Sequence edits in a nanobody designed against clostridial HPr

Target, the phosphocarrier protein HPr from Clostridia: MVTKEATVKSSTGLHARPATLLVKKASSFKSDVSLEYNGKKANIKSLIGVLSLGVTSNAVVKVTASGDDETLAAEEVAKLIESITE

Starting binder, a 124-residue nanobody (VHH): QVQLQESGGGLVQAGGSLRLSCAASEHLSSFRVTGWFRQAPGKEREFVAAIRGSGSSTYYADSVKGRFTISRDNAKRTQYLQMSSLKPEDTAVYYCAALRPKYYRSDYDELLYWGQGTQVTVSS

The two are predicted to dock like this:
Amino acid sequence: MVTKEATVKSSTGLHARPATLLVKKASSFKSDVSLEYNGKKANIKSLIGVLSLGVTSNAVVKVTASGDDETLAAEEVAKLIESITE
Amino acid sequence: QVQLQESGGGLVQAGGSLRLSCAASEHLSSFRVTGWFRQAPGKEREFVAAIRGSGSSTYYADSVKGRFTISRDNAKRTQYLQMSSLKPEDTAVYYCAALRPKYYRSDYDELLYWGQGTQVTVSS
């Protein structure tokens, strides 16, 4: 199990388009991938789950991956979160 | 078990409007998020709209912003998708979805429920 922190750079937070990108990226990995914000946790492979967290711009979130490719999954999803601007 | 039942689909001409309904077997306040997805033939199921908690926040796919509005009627345990300015590209089976958080220590596991789907066909 690997956990990485990421800061949301998107000016809209993790709204529909950023959330869709995250779901697609996370779904490419075999590991279970979850996102945590303000003590709430959601499956990143679930678009409704990600939207339910209400992540705002500049929020710090935790990405947790567990599975065969957990290190790569956590790193790549965290990188994507920080690379999305607008 | 949670049951979601869609209704209101049908055939409509381009530029027209439809209102989809999704009746739930429980109070909508028991779900963290409820929403709508759609799937056209040969395509992946895609996000359309979602509404958080007691209705405080709404989210829309870029392709439907300004044309679709999601809402809830908690007394009727029903969420709605008002679709306006419909295009042939909106043709799909529309699914109601609901998420209830399942808290279990540090390993959150979510429950995601789906309806059976309602067909929307937009003719040119």

The site on HPr spans helical residues (Ala16, Arg17, Leu47 to Gly49, Leu51 to Leu53), strand residues (Ser34, Lys40 to Asn43) and loop residues (His15, Gly39, Ser46, Gly54). Numbering is sequential along each chain rather than by an antibody scheme. Every structure and outcome here is computed, with no laboratory measurement behind it.

Each round edits the binder's baseline, the best design so far, and edits carry forward only if the variant replaces it. The starting design has no reliably modelled position on the target.

In round 1, R52F in CDR2 with Y108L in CDR3 is predicted to be unfavorable for binding. A charged side chain becomes aromatic and an aromatic one becomes aliphatic. The added hydrophobic character yields no dependable complex, so there are no contacts to explain the decline.

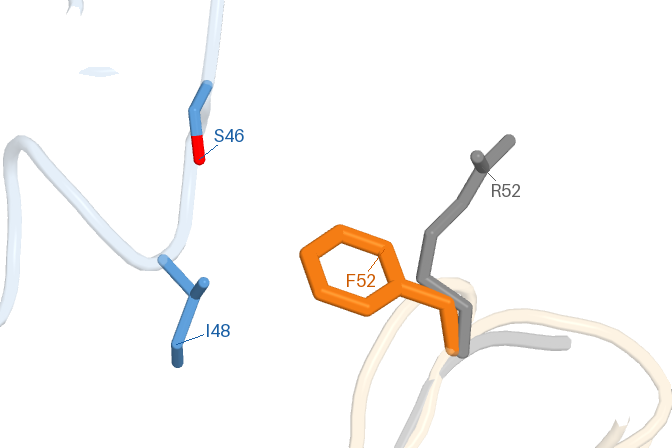
R52F near target Ser46 and Ile48, with the old binder laid onto the new pose; in close-ups the old side chain is gray, the new one orange and target residues blue. These views use one predicted model apiece and draw its polar contacts as dashes; the text goes by what most predictions agree on, which may be fewer bonds.

Round 2 pairs R32D in CDR1 with Y108W, and predicted binding strength seems lower than for the baseline. The edits reverse a charge and enlarge a ring, but the binder's placement remains too uncertain to interpret either.

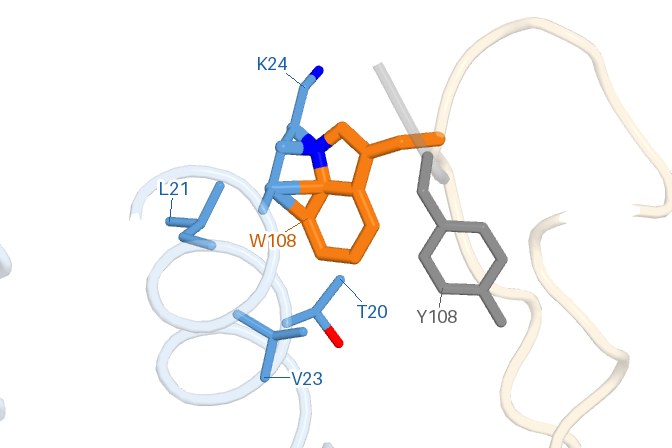
Y108W near target Thr20, Leu21, Val23 and Lys24, with the old binder laid onto the new pose.

Round 3 makes P101R, S106G and Y108W, all in CDR3. The variant is dropped, as it is expected to bind worse. Removing a proline and adding a glycine could loosen the loop, though no trustworthy complex is available to check this.

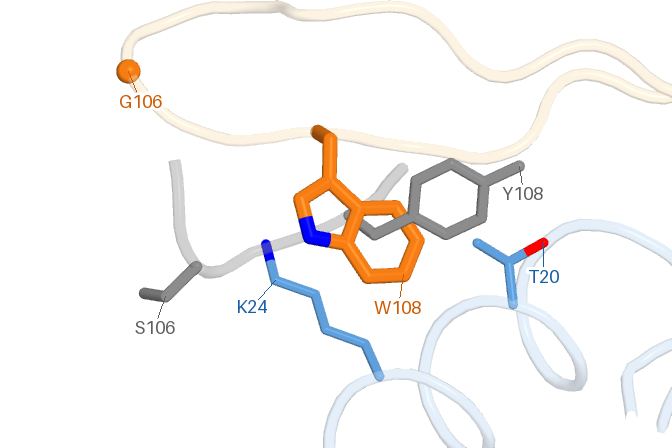
Y108W and S106G near target Thr20 and Lys24, with the old binder laid onto the new pose.

In round 4, V33I in CDR1 with L99Y in CDR3 is predicted to be strongly favorable for binding, and the variant becomes the baseline. A defined interface appears. Binder Ile33 rests against target Ile48, Leu51 and Ser52, while binder Tyr99 covers target Ile48, Gly49 and Ser52. The larger side chains plausibly enclose this mostly nonpolar helical patch, although their separate contributions are unknown.

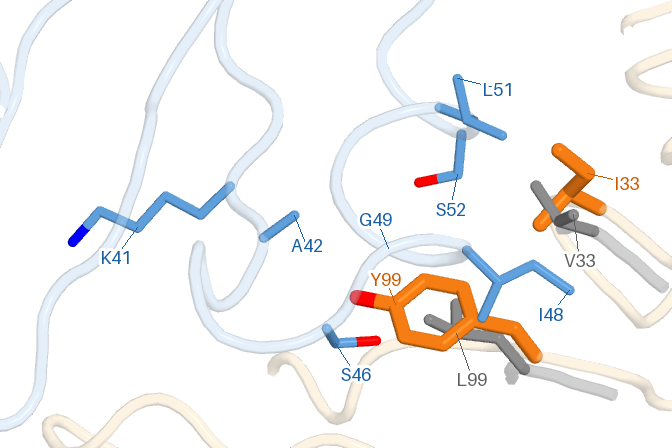
L99Y and V33I with target Ile48, Gly49, Leu51, Ser52 and neighboring residues.

Round 5 combines Y108W and L112T in CDR3. Modelled binding strength seems higher than for the baseline, and both edits are kept. Binder Tyr108 lay against target Lys41, Ala42 and Asn43, whereas Trp108 only grazes target Ser34 and Asn43. The smaller, more polar Thr112 likewise keeps just a trace of the leucine's contact with target Ile48. These lighter contacts do not explain the gain.

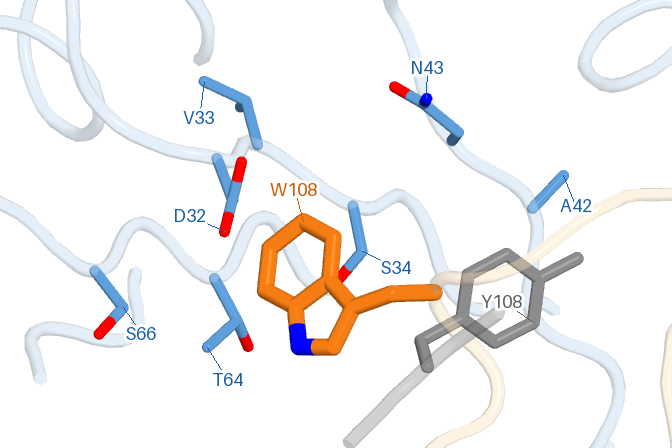
Y108W with target Ser34, Ala42, Asn43 and nearby residues.

Round 6 makes T34I in CDR1 and D107G in CDR3. This variant is set aside, with weaker predicted binding. Neither position touches the target consistently, before or after, so any effect is probably indirect, perhaps through loop shape.

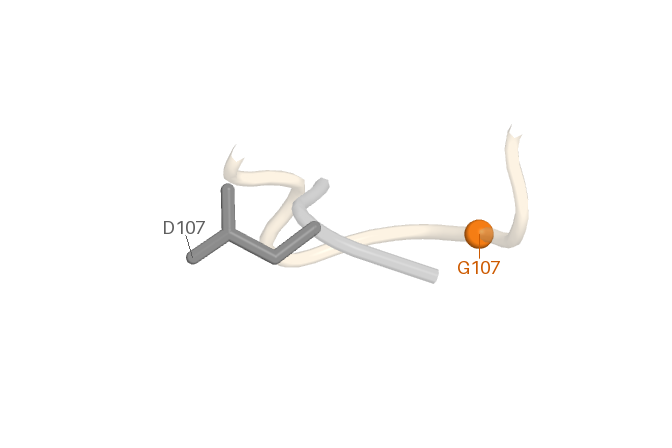
D107G, with the old binder laid onto the new pose and no target residue close enough to be drawn.

In round 7, R32N with W108Y is computed to be unfavorable for binding. Binder Arg32 lies along target Lys40 and Ser52 and forms hydrogen bonds to Ser52 and the Lys41 backbone. The shorter Asn32 merely brushes target Ser52, and Tyr108 trades faint contact with target Ser34 and Asn43 for faint contact with Lys41. Lost reach at position 32 is a likely contributor.

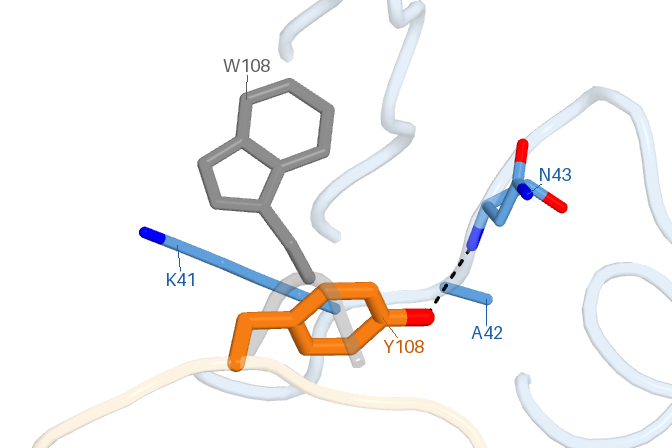
W108Y near target Lys41, Ala42 and Asn43, with the old binder laid onto the new pose.

Round 8 pairs R52G with W108Y, and predicted binding strength seems far lower than for the baseline. Binder Arg52 leans on target Ser52 and Gly54 at the end of the helix, and glycine has no side chain to replace that contact. Tyr108 settles against target Lys41, which apparently does not compensate.

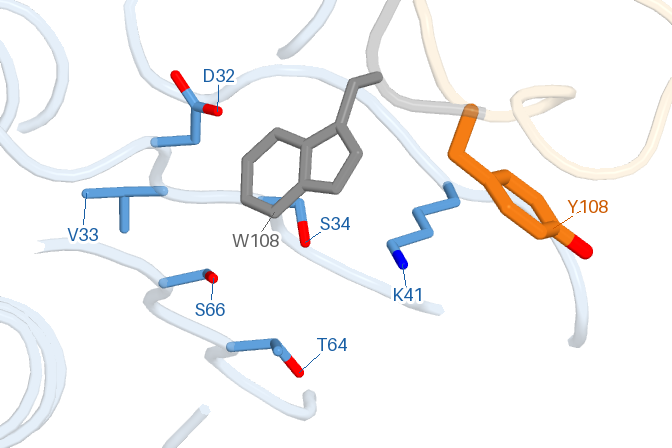
W108Y with target Ser34, Lys41 and nearby residues.

Round 9 makes R52T and, in CDR3, A97Y. The variant is dropped because it is modelled to bind worse. Thr52 appears too short to reach target Ser52 and Gly54. Binder Tyr97 presses on target Ile48, which the alanine scarcely reached, and binder Trp114 joins it, but binder Ile33 loses its contact there. The added bulk seems to rearrange the packing around target Ile48 rather than simply extend it.

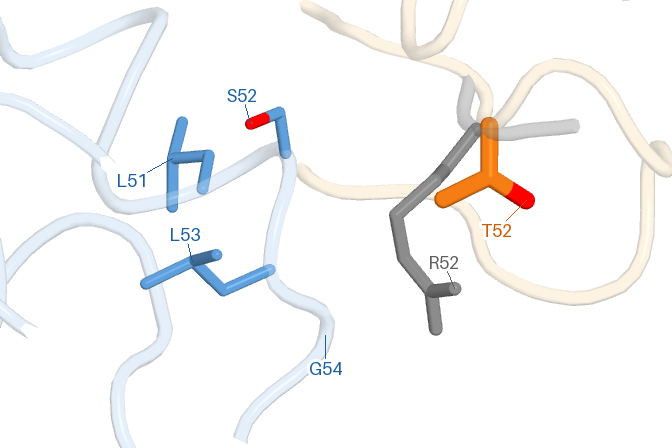
R52T with target Leu51, Ser52, Leu53 and Gly54.

In round 10, R32D with Y103L in CDR3 is predicted to be strongly unfavorable for binding. Asp32 loses the arginine's hydrogen bonds and only skims target Lys40 and Ser52. Position 103 has no persistent contact as tyrosine or leucine. An acid might seem suited to the target's two lysines, but the result suggests that length and hydrogen-bond donors matter more here than opposite charge.

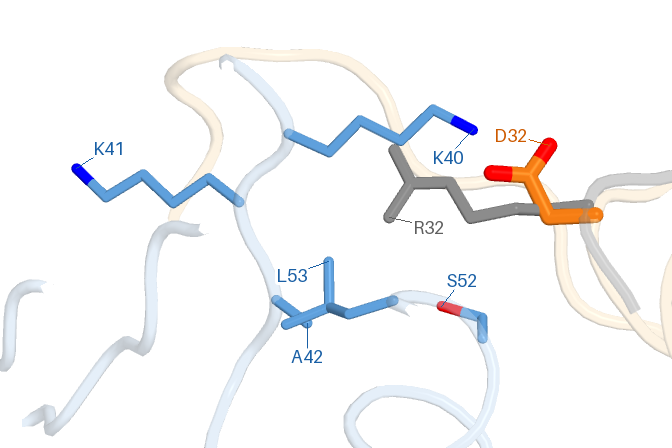
R32D with target Lys40, Lys41, Ala42, Ser52 and Leu53.

Round 11 combines Y99F and T112L. Computed binding strength seems much lower than for the baseline. Phe99 lacks the hydroxyl but meets the same target residues as tyrosine: Ile48, Gly49 and Ser52. Leu112 restores fuller contact with target Ile48, and binder Tyr59 gains a hydrogen bond to the target Leu51 backbone. The contacts do not account for the loss.

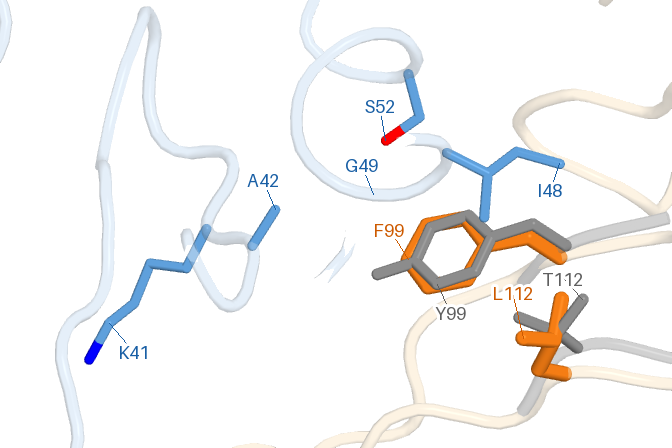
Y99F and T112L with target Lys41, Ala42, Ile48, Gly49 and Ser52.

Round 12 makes P101R, S106G and D107P. The variant is discarded, with poorer expected binding. None of the original residues holds a contact. Binder Arg101 now lies against target Lys41 and hydrogen bonds to its backbone, Pro107 grazes the same lysine, and Gly106 stays clear. Binder Glu110 also meets target Ala42. Loop strain or the added positive charge near a lysine may outweigh these contacts.

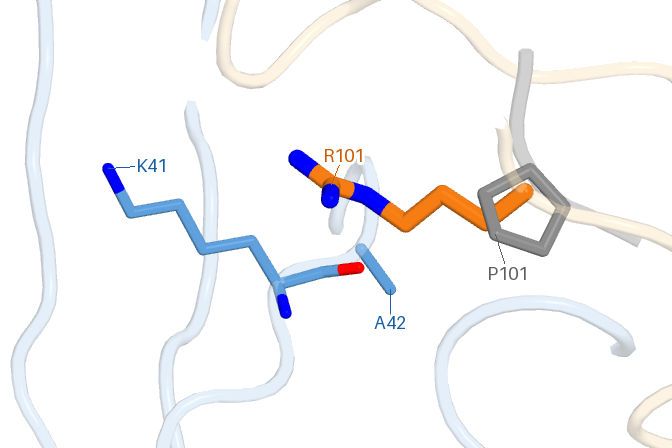
P101R with target Lys41 and Ala42.

In round 13, G53R in CDR2, with Y99L and D107G, is predicted to be favorable for binding, and all three edits enter the baseline. Positions 53 and 107 make no lasting contact before or after. Leu99, the starting residue, keeps target Ile48 and Gly49 but gives up Ser52, so this position does not require a ring or hydroxyl.

Elsewhere, binder Tyr59 gains a hydrogen bond to the target Leu51 backbone, binder Arg32 loses its bond to target Ser52, and binder Phe47 leaves target Ala16. The binder may be seated slightly differently, but no single edit can be credited. The Tyr59 bond also appeared in round 11, and D107G in round 6, so neither guarantees a gain.

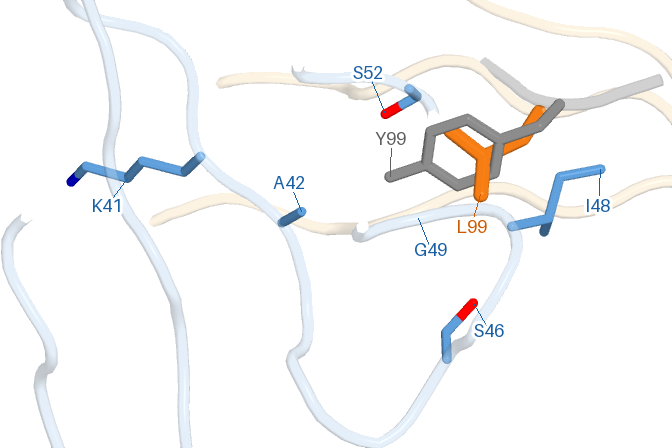
Y99L with target Ile48, Gly49, Ser52 and neighboring residues.

Round 14 makes Y59V in CDR2, L99F and Y103E. Predicted binding strength seems far lower than for the baseline, and the complex is no longer reliably placed. In the baseline, binder Tyr59 rests on target His15 and Leu51 and bonds to the Leu51 backbone, which valine's side chain cannot do. Binder Tyr103 now lies against target Lys41 and bonds to its backbone. Losing both tyrosines, or crowding target Ile48 and Gly49 with Phe99, could be responsible.

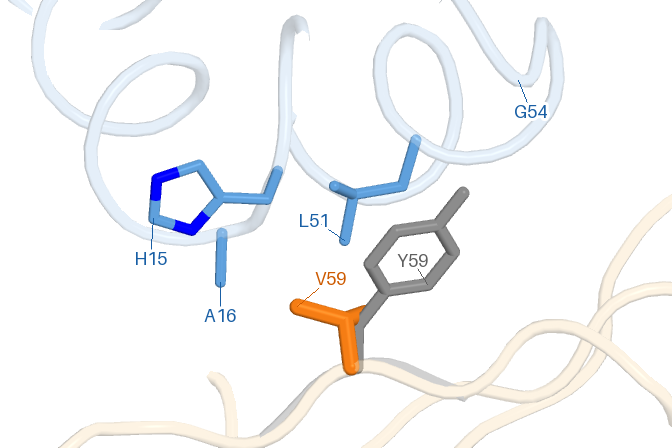
Y59V near target His15, Ala16, Leu51 and Gly54, with the variant laid onto the earlier design's pose.

Round 15 pairs R52N and Y59W. The variant is dropped, as it is expected to bind much worse. Asn52 fails to hold the arginine's contacts with target Ser52 and Gly54. Trp59 still covers target His15 and Leu51, but the backbone hydrogen bond is gone. Both losses fall around the end of the same target helix and may compound each other.

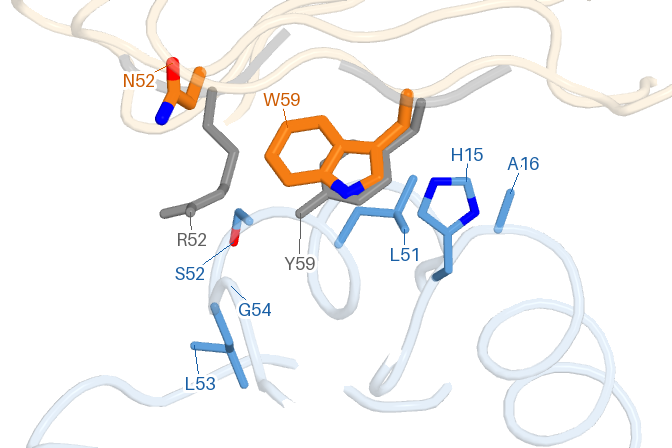
Y59W and R52N with target His15, Ala16 and Leu51 to Gly54.

In round 16, G35I in CDR1 with R52H is modelled as strongly unfavorable for binding, and no credible placement survives. Binder Gly35 just touches target Ile48, so a branched side chain may find no room there. Histidine also lacks the reach that arginine uses at target Ser52 and Gly54.

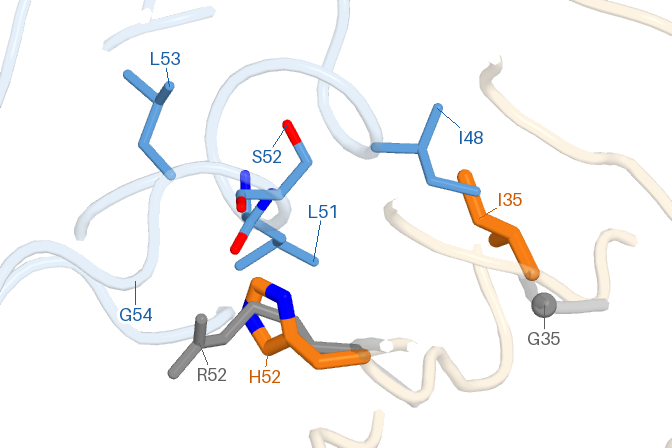
R52H and G35I near target Ile48 and Leu51 to Gly54, with the variant laid onto the earlier design's pose.

Round 17 combines R52H and W108R. Predicted binding strength seems far below the baseline, again without a well-defined complex. In this baseline, binder Trp108 lies across target Ser34, Lys41 and Ala42, and arginine would replace its broad ring with a positive charge beside a lysine. The shared R52H edit makes His52 a suspect in both this round and round 16, though it is never tested alone.

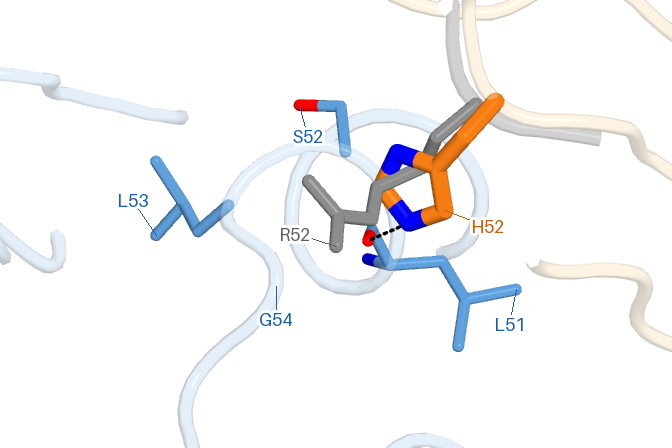
R52H with target Leu51, Ser52, Leu53 and Gly54.

The best design overall comes from round 13 and carries V33I, G53R, D107G, Y108W and L112T. It has a confidently modelled interface and is predicted to bind far better than the start.

Final binder: QVQLQESGGGLVQAGGSLRLSCAASEHLSSFRITGWFRQAPGKEREFVAAIRRSGSSTYYADSVKGRFTISRDNAKRTQYLQMSSLKPEDTAVYYCAALRPKYYRSGWDELTYWGQGTQVTVSS

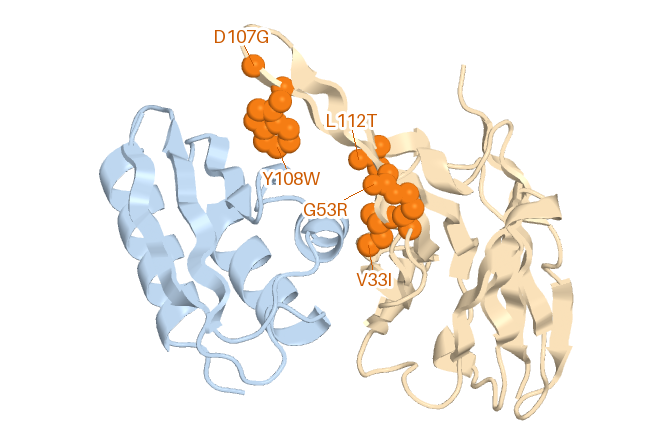
The whole final complex, with the target pale blue, the binder pale orange and side chains that differ from the start as orange spheres.

The predictions favor a fitted hydrophobic surface over target Leu47, Ile48, Gly49 and Leu51, supplied by binder Ile33, Leu99 and the framework residues Phe37 and Phe47. More bulk is not reliably useful there: variants with Ile35, Tyr97, Phe99 or Leu112 all fall below their baselines.

Around that patch, the predictions favor long or aromatic side chains, several of which bond to the target backbone. Binder Arg32 reaches target Lys40, Ser52 and the Lys41 backbone, while binder Arg52 covers target Ser52 and Gly54. Binder Tyr59 offers a ring and a hydrogen bond at target His15 and Leu51. Along the target's strands, binder Tyr103 bonds to the Lys41 backbone and binder Trp108 covers Ser34, Lys41 and Ala42. Binder Glu110, never edited, bonds to target Ser46 and the Asn43 backbone.

The changes to avoid are replacing either binder Arg32 or Arg52, removing the tyrosine at 59, and adding acids merely to match the target's lysines. Additional contacts alone do not ensure better predicted binding. Because every round changes several residues, these preferences are inferences from combined edits.